Side-chain choices for a nanobody against a DUF6894 protein

The starting design is a 126-residue nanobody that sits against the helical and strand surfaces of its target, a DUF6894 domain-containing protein from Phreatobacter.

Target sequence: MASYLFDLDEDGSSLPAEQSLDFPTSQAACSEAVRALSEMMAETLLSNGHSRYLCITVRNGVGAAIFRASLKYDAQTLCSGTRPEPE

Starting nanobody: QVQLQESGGGLVQAGGSLRLSCAASGGTISDYSVAWFRQAPGKAREFAAGITRDDRTIDYEDSVKGRFTISRDNAKNTMYLQMNSLKPEDTAVYYCAAMRAGSIVMLKTENRYSYWGKGTQVTVSS

Predicted starting complex, target first:
Amino acid sequence: MASYLFDLDEDGSSLPAEQSLDFPTSQAACSEAVRALSEMMAETLLSNGHSRYLCITVRNGVGAAIFRASLKYDAQTLCSGTRPEPE
Amino acid sequence: QVQLQESGGGLVQAGGSLRLSCAASGGTISDYSVAWFRQAPGKAREFAAGITRDDRTIDYEDSVKGRFTISRDNAKNTMYLQMNSLKPEDTAVYYCAAMRAGSIVMLKTENRYSYWGKGTQVTVSS
């Protein structure tokens, strides 16, 4: 078992790890980061309008970053109800 | 949607023990990651102990490790917190909470929890 830190970034808002989590290997910690990232994105997609950026950085017990994963969602309305002048 | 109700709080002398219960209704407690948070007077609410939805990952705040034990009884639809070797700094309102997320990365993150009990007071006298 070793300790790992998980730093979150949601749309540019940094959420540094509050406490460490123990995993038997770094691969297990990194896999958990990916699972968490997918759960966070799924939770927010239908409640968010146009874009989401989520990033998780995994740091080991001495604080060194060993893994980073991110998801980016961008949506754009192409039939513009937001443009005031018709073409 | 699940509703949560704590019980078992009270006044106890330092070194004593209490067992808190969190009864769930309107939902099945094993479908959620569940946790105990506590709020000491004048302080922010903080994570104490939690157990993930897929069940077999349990985590504790460092200050309670070895003294507190979280458990879940699916037959009674209830989560428990056994608190041993209590100290005055354990004095707080204890809240049970639930979230649908299963990842341990989110287990300690208060704002991921959608369902909360009203809290039960634990007071540890010296």

Numbering runs sequentially along each chain, not by an antibody scheme. The binder's CDR3 loop makes most of the contacts: Ser103 hydrogen-bonds to target Glu32, while Ile104, Val105 and Met106 cover a patch including target Phe6, Phe23, Ala36 and Met40. Binder Lys108 lies against target Gln19 and Leu21, and binder Arg53 and Arg112 form salt bridges with target Glu39 and Glu10, respectively. All structures and affinity changes here are computed predictions, not measurements.

1. Problem: What does Ala101→Phe do in CDR3? Solution: It is expected to reduce affinity. Alanine only grazes target Glu39, and the mutant cannot be placed reliably on the target. A large ring may fit poorly beside this helix.

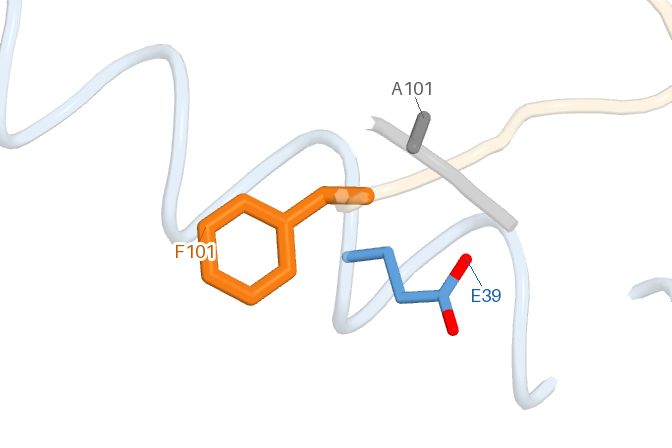
Ala101→Phe beside target Glu39, with the old side chain gray, the new one orange and the target blue. In every panel, a dashed line is a polar contact in that particular model; the text follows the consensus of the predictions, so the two can differ.

2. Problem: How does Met106→Asn, in mid-CDR3, fare? Solution: Affinity is expected to fall. Methionine rests against target Met40, whereas asparagine leaves the binding mode uncertain. A short, polar amide is probably a poor partner for that greasy surface.

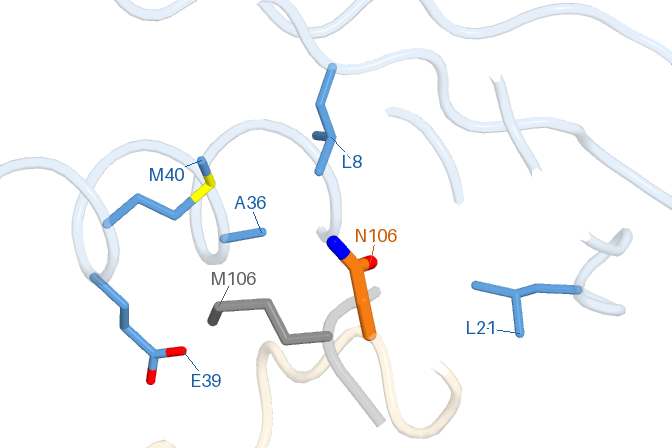
Met106→Asn overlaid on the earlier pose, near target Leu8, Ala36 and Met40.

3. Problem: What follows from Lys108→Tyr + Tyr113→Glu in CDR3? Solution: The pair is expected to reduce affinity. Lys108 touches target Gln19 and Leu21, while Tyr113 has no lasting target contact. With two mutations and no dependable structure, neither can be singled out.

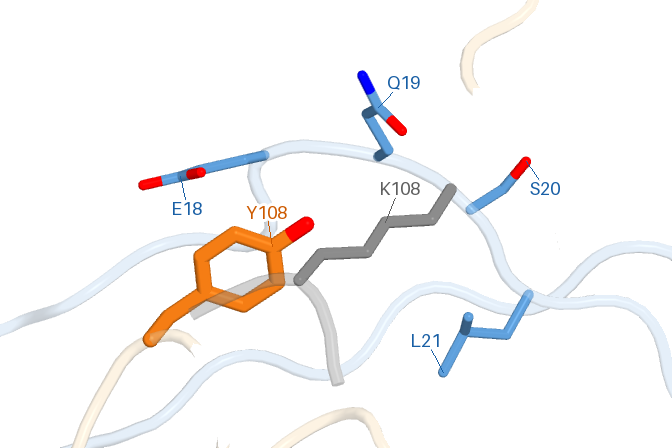
Lys108→Tyr overlaid on the earlier pose, beside target Glu18, Gln19 and Leu21.

4. Problem: What happens in CDR2 with Arg53→Phe? Solution: Reduced affinity is expected. Arginine pairs with target Glu39, and the mutant has no well-defined placement. A neutral ring cannot form that salt bridge, which may explain the loss.

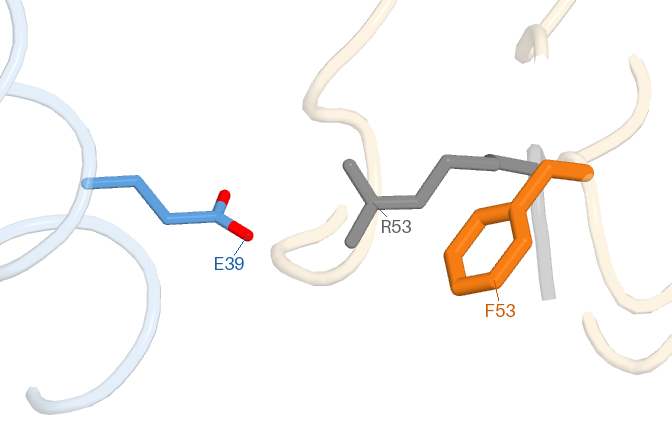
Arg53→Phe overlaid on the earlier pose, beside target Glu39.

5. Problem: What about Ala101→Pro + Met106→Asn? Solution: This mutant is expected to bind more weakly. The original residues touch target Glu39 and Met40, but the new arrangement is uncertain. Asn106 is already unfavorable alone, so the role of proline remains unknown.

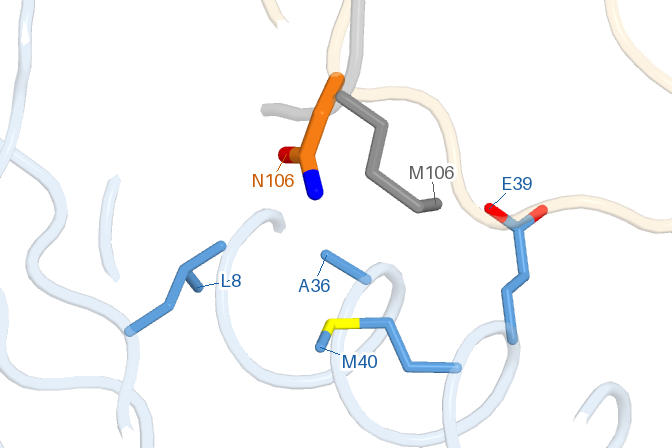
Met106→Asn from the double mutant, overlaid on the earlier pose near target Ala36, Glu39 and Met40.

6. Problem: How does Ser103→Trp + Met106→Lys compare? Solution: It is expected to lower affinity. No convincing complex emerges. Tryptophan removes the hydroxyl that bonds to target Glu32, and lysine brings charge to the position facing target Met40; either could be responsible.

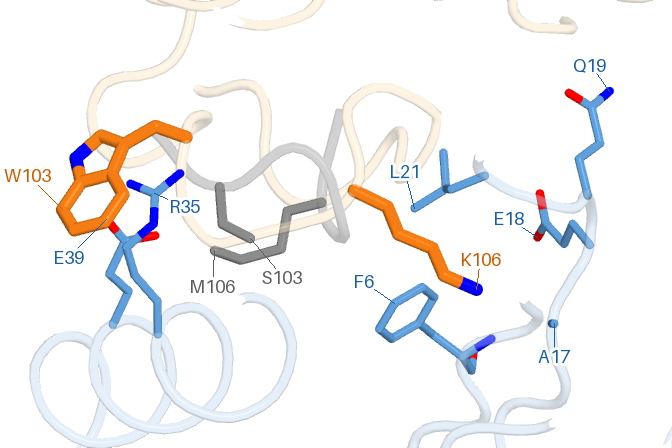
Ser103→Trp + Met106→Lys overlaid on the earlier pose, with target Phe6, Leu21, Arg35 and Glu39.

7. Problem: What does Met106→Leu do? Solution: It is expected to enhance affinity greatly, and this mutant becomes the best design so far. Leucine keeps the contact with target Met40 and adds Ala36. Its branched, less flexible side chain probably fits this nonpolar patch more snugly. The gain comes although binder Ser103 loses a backbone hydrogen bond to target Glu39, and binder Ile104 leaves target Phe23.

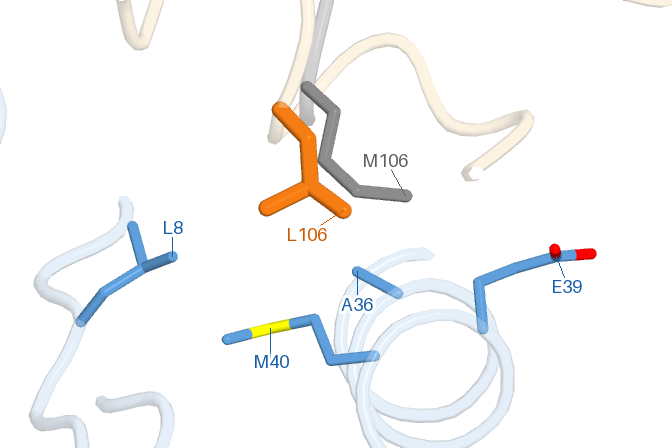
Met106→Leu among target Leu8, Ala36, Glu39 and Met40.

8. Problem: With Leu106 in place, what does Ile104→Leu do in CDR3? Solution: The mutation is expected to reduce affinity. Both isomers touch target Glu32, but leucine trades target Leu21 for Phe23 and adds a backbone hydrogen bond to Glu32. Binder Lys108 also stops packing against target Gln19. Branching may matter here, though the contacts give no clear explanation.

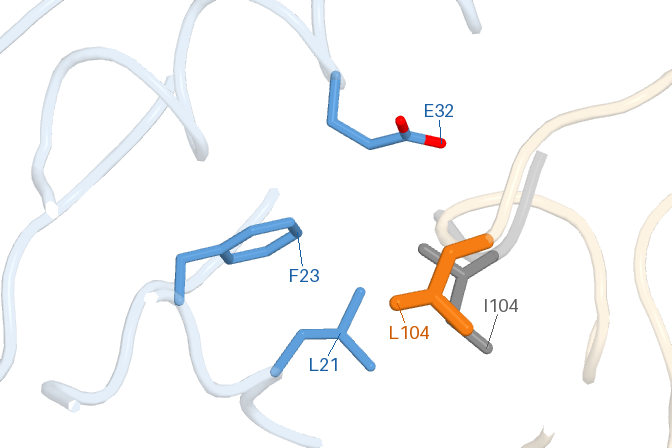
Ile104→Leu beside target Leu21, Phe23 and Glu32.

9. Problem: What comes of Ser103→Asn + Leu106→Met? Solution: A large drop in affinity is expected. The replaced residues engage target Glu32, Ala36 and Met40, and the mutant cannot be positioned with confidence. Restoring methionine undoes a large gain, so the effect of asparagine is unclear.

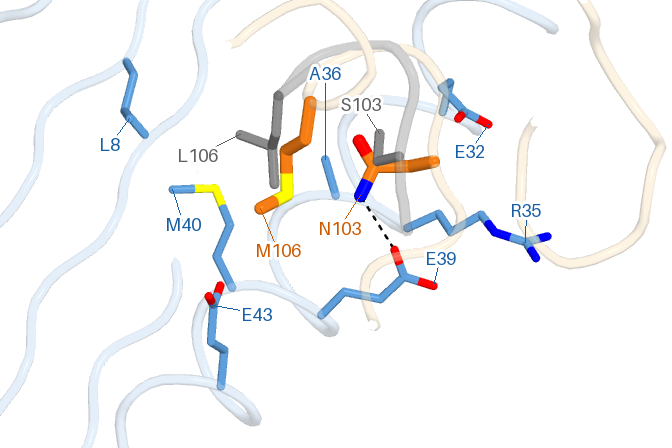
Ser103→Asn + Leu106→Met near target Glu32, Ala36 and Met40.

10. Problem: How does CDR3 respond to Gly102→Arg? Solution: Affinity is expected to decline. Glycine makes backbone hydrogen bonds to target Arg35 and Glu39. Arginine keeps only the latter and forms a salt bridge with Glu39, while binder Arg53 loses its own. It also presses against positively charged target Arg35, so it seems to swap one bridge for another while adding repulsion.

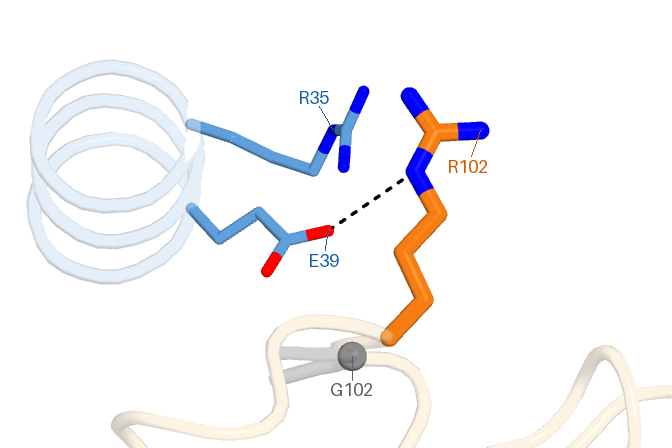
Gly102→Arg beside target Arg35 and Glu39.

11. Problem: What is the effect of Asn111→Ser, later in CDR3? Solution: Affinity is expected to stay about the same, and the mutation is not kept. Asparagine just brushes target Leu15 and serine makes no consistent contact, suggesting that this touch matters little.

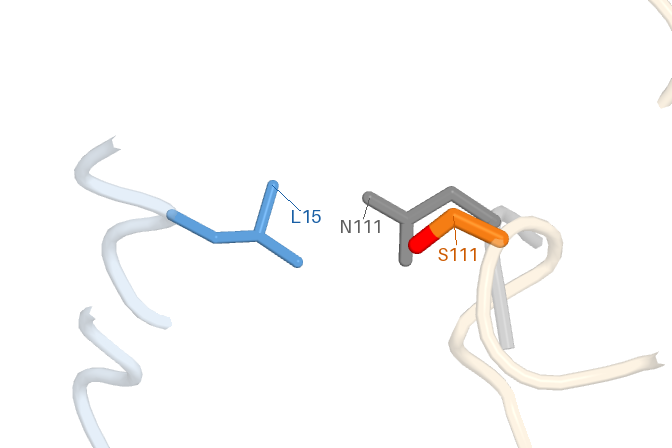
Asn111→Ser near target Leu15.

12. Problem: What does Asp54→Gly + Ile104→Leu do across CDR2 and CDR3? Solution: It is expected to reduce affinity sharply. Glycine gives up a salt bridge to target Arg35, while Leu104 contacts target Leu21, Phe23 and Glu32. Since Leu104 alone costs less, the aspartate probably makes a useful contribution.

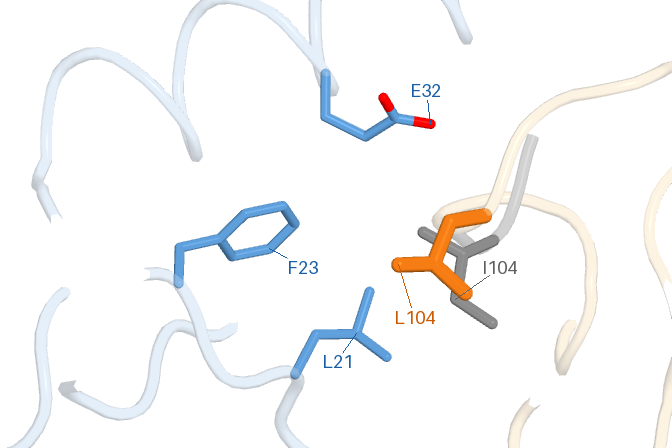
Ile104→Leu from the double mutant, with target Leu21, Phe23 and Glu32.

13. Problem: How does Ser103→Asp + Leu106→Ile fare? Solution: Much lower affinity is expected. The mutant has no trustworthy placement. Aspartate could repel target Glu32, serine's hydrogen-bond partner, and isoleucine could fit target Ala36 and Met40 less well, but the effects cannot be separated.

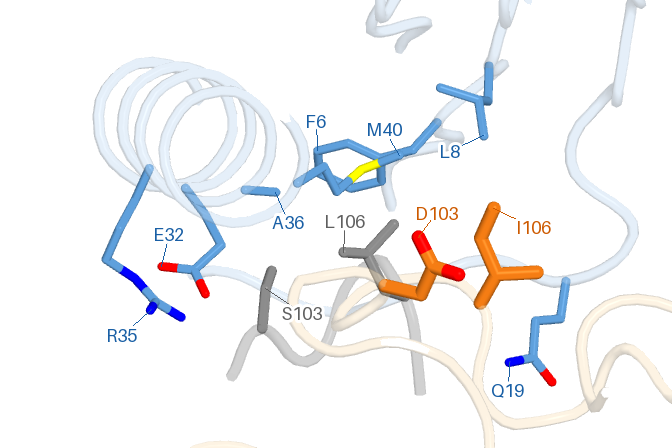
Ser103→Asp + Leu106→Ile near target Glu32, Ala36 and Met40.

14. Problem: What does Asn111→Glu bring? Solution: It is expected to leave affinity essentially unchanged, so asparagine stays. Glutamate lies more fully against target Leu15, but as with serine, altering this contact appears to count for little.

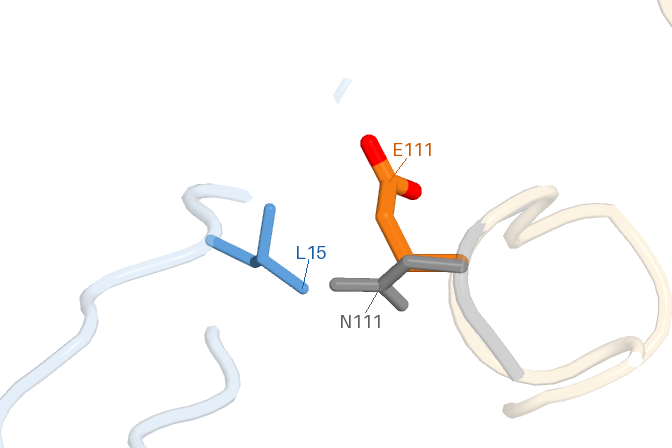
Asn111→Glu beside target Leu15.

15. Problem: What follows from Asp59→Leu + Arg112→Tyr, in CDR2 and CDR3? Solution: Together they are expected to enhance affinity, and both join the best design so far. Leucine settles against target Leu21, which aspartate hardly reaches. Arginine bridges target Glu10 and Glu43 and touches Met40, but sits near the target's positive Arg52. Tyrosine hydrogen-bonds to Glu10 and lies against Glu10, Met40, Glu43 and Thr44. Binder Ala101 and Ser103 also gain contacts with target Glu39. Broader packing and less repulsion plausibly help, though neither mutation is tested alone.

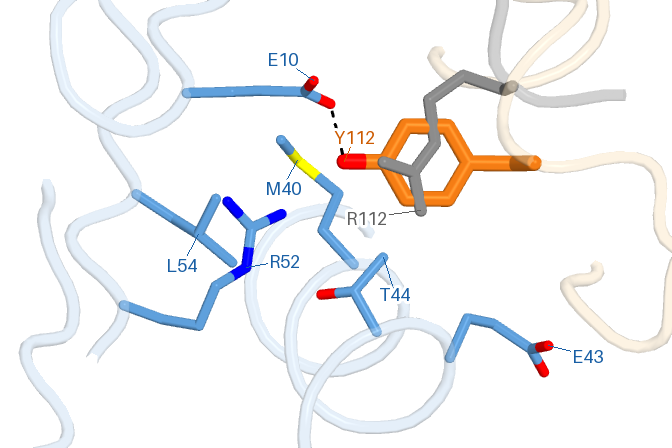
Arg112→Tyr among target Glu10, Met40, Glu43, Thr44 and Arg52.

16. Problem: What happens with Ser103→Arg + Tyr112→Phe? Solution: Affinity is expected to fall steeply. Arginine replaces serine's hydrogen bond to target Glu32 with a salt bridge, but approaches the like charge of target Arg35. Phenylalanine, lacking a hydroxyl, loses the bond to target Glu10 and touches only Met40. The nanobody shifts, and either mutation may be the cause.

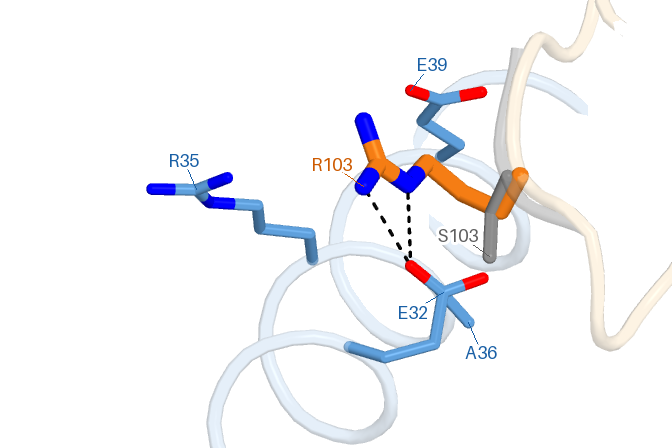
Ser103→Arg beside target Glu32, Arg35, Ala36 and Glu39.

17. Problem: How does Ala101→Phe behave in the best design so far? Solution: It is expected to reduce affinity greatly. The ring extends past target Glu39 to Met40 and Glu43. Meanwhile binder Leu106 loses target Ala36, and binder Tyr112 exchanges target Glu43 for Leu8 and Leu15. Bulk here apparently displaces well-seated neighbors.

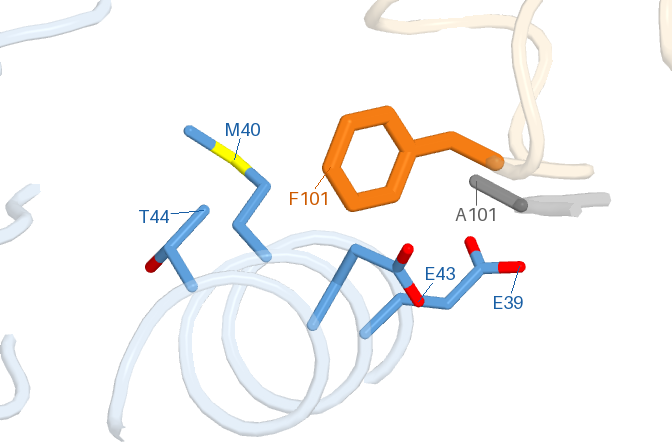
Ala101→Phe near target Glu39, Met40, Glu43 and Thr44.

18. Problem: What does Lys108→Tyr do? Solution: Enhanced affinity is expected, and the mutation is kept. Lysine touches and hydrogen-bonds to target Gln19. Tyrosine spans target Glu18 and Gln19 and bonds to the Glu18 backbone, so a ring with a polar tip seems to suit this loop. Its earlier pairing with Tyr113→Glu may have suffered from that partner or from the different background.

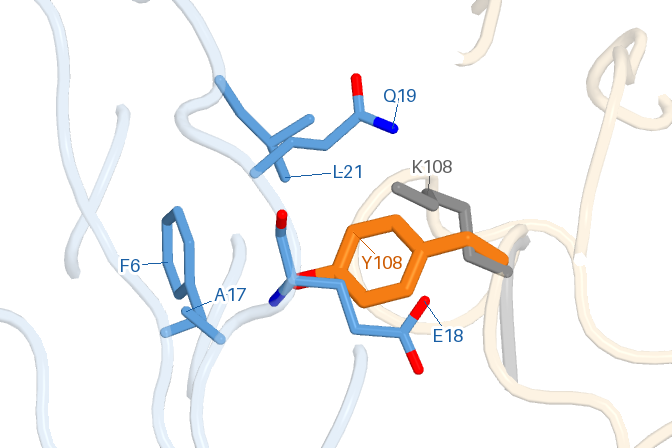
Lys108→Tyr beside target Ala17, Glu18, Gln19 and Leu21.

The best design overall carries Asp59→Leu + Met106→Leu + Lys108→Tyr + Arg112→Tyr. Its interface is modelled with confidence, and its predicted affinity is far above that of the starting design.

Final nanobody: QVQLQESGGGLVQAGGSLRLSCAASGGTISDYSVAWFRQAPGKAREFAAGITRDDRTILYEDSVKGRFTISRDNAKNTMYLQMNSLKPEDTAVYYCAAMRAGSIVLLYTENYYSYWGKGTQVTVSS

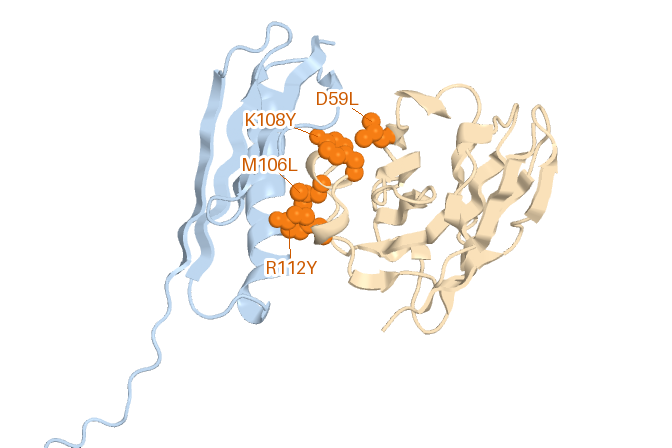
The final complex, with the target pale blue, the binder pale orange and the mutated side chains as orange spheres.

The predictions favor a nonpolar CDR3 core: Ile104 against target Leu21, Val105 against Phe6 and Ala36, and leucine at 106 against Met40. Just before it, they favor small residues, with binder Ala101, Gly102 and Ser103 lying close to the target helix and the last two hydrogen-bonding to its glutamates. Around the core, they favor tyrosine at 108 for the target's Glu18 and Gln19 loop and, tested only as a pair, leucine at 59 by target Leu21 and tyrosine at 112 by target Glu10 and Met40. Binder Asp54 and Arg53 appear worth keeping, although Arg53 ends up near target Arg35 without its original salt bridge, while position 111 tolerates both substitutions tried. The predictions disfavor bulk at 101, a polar amide at 106, leucine at 104 and added positive charge beside target Arg35, even when the new side chain makes more contacts.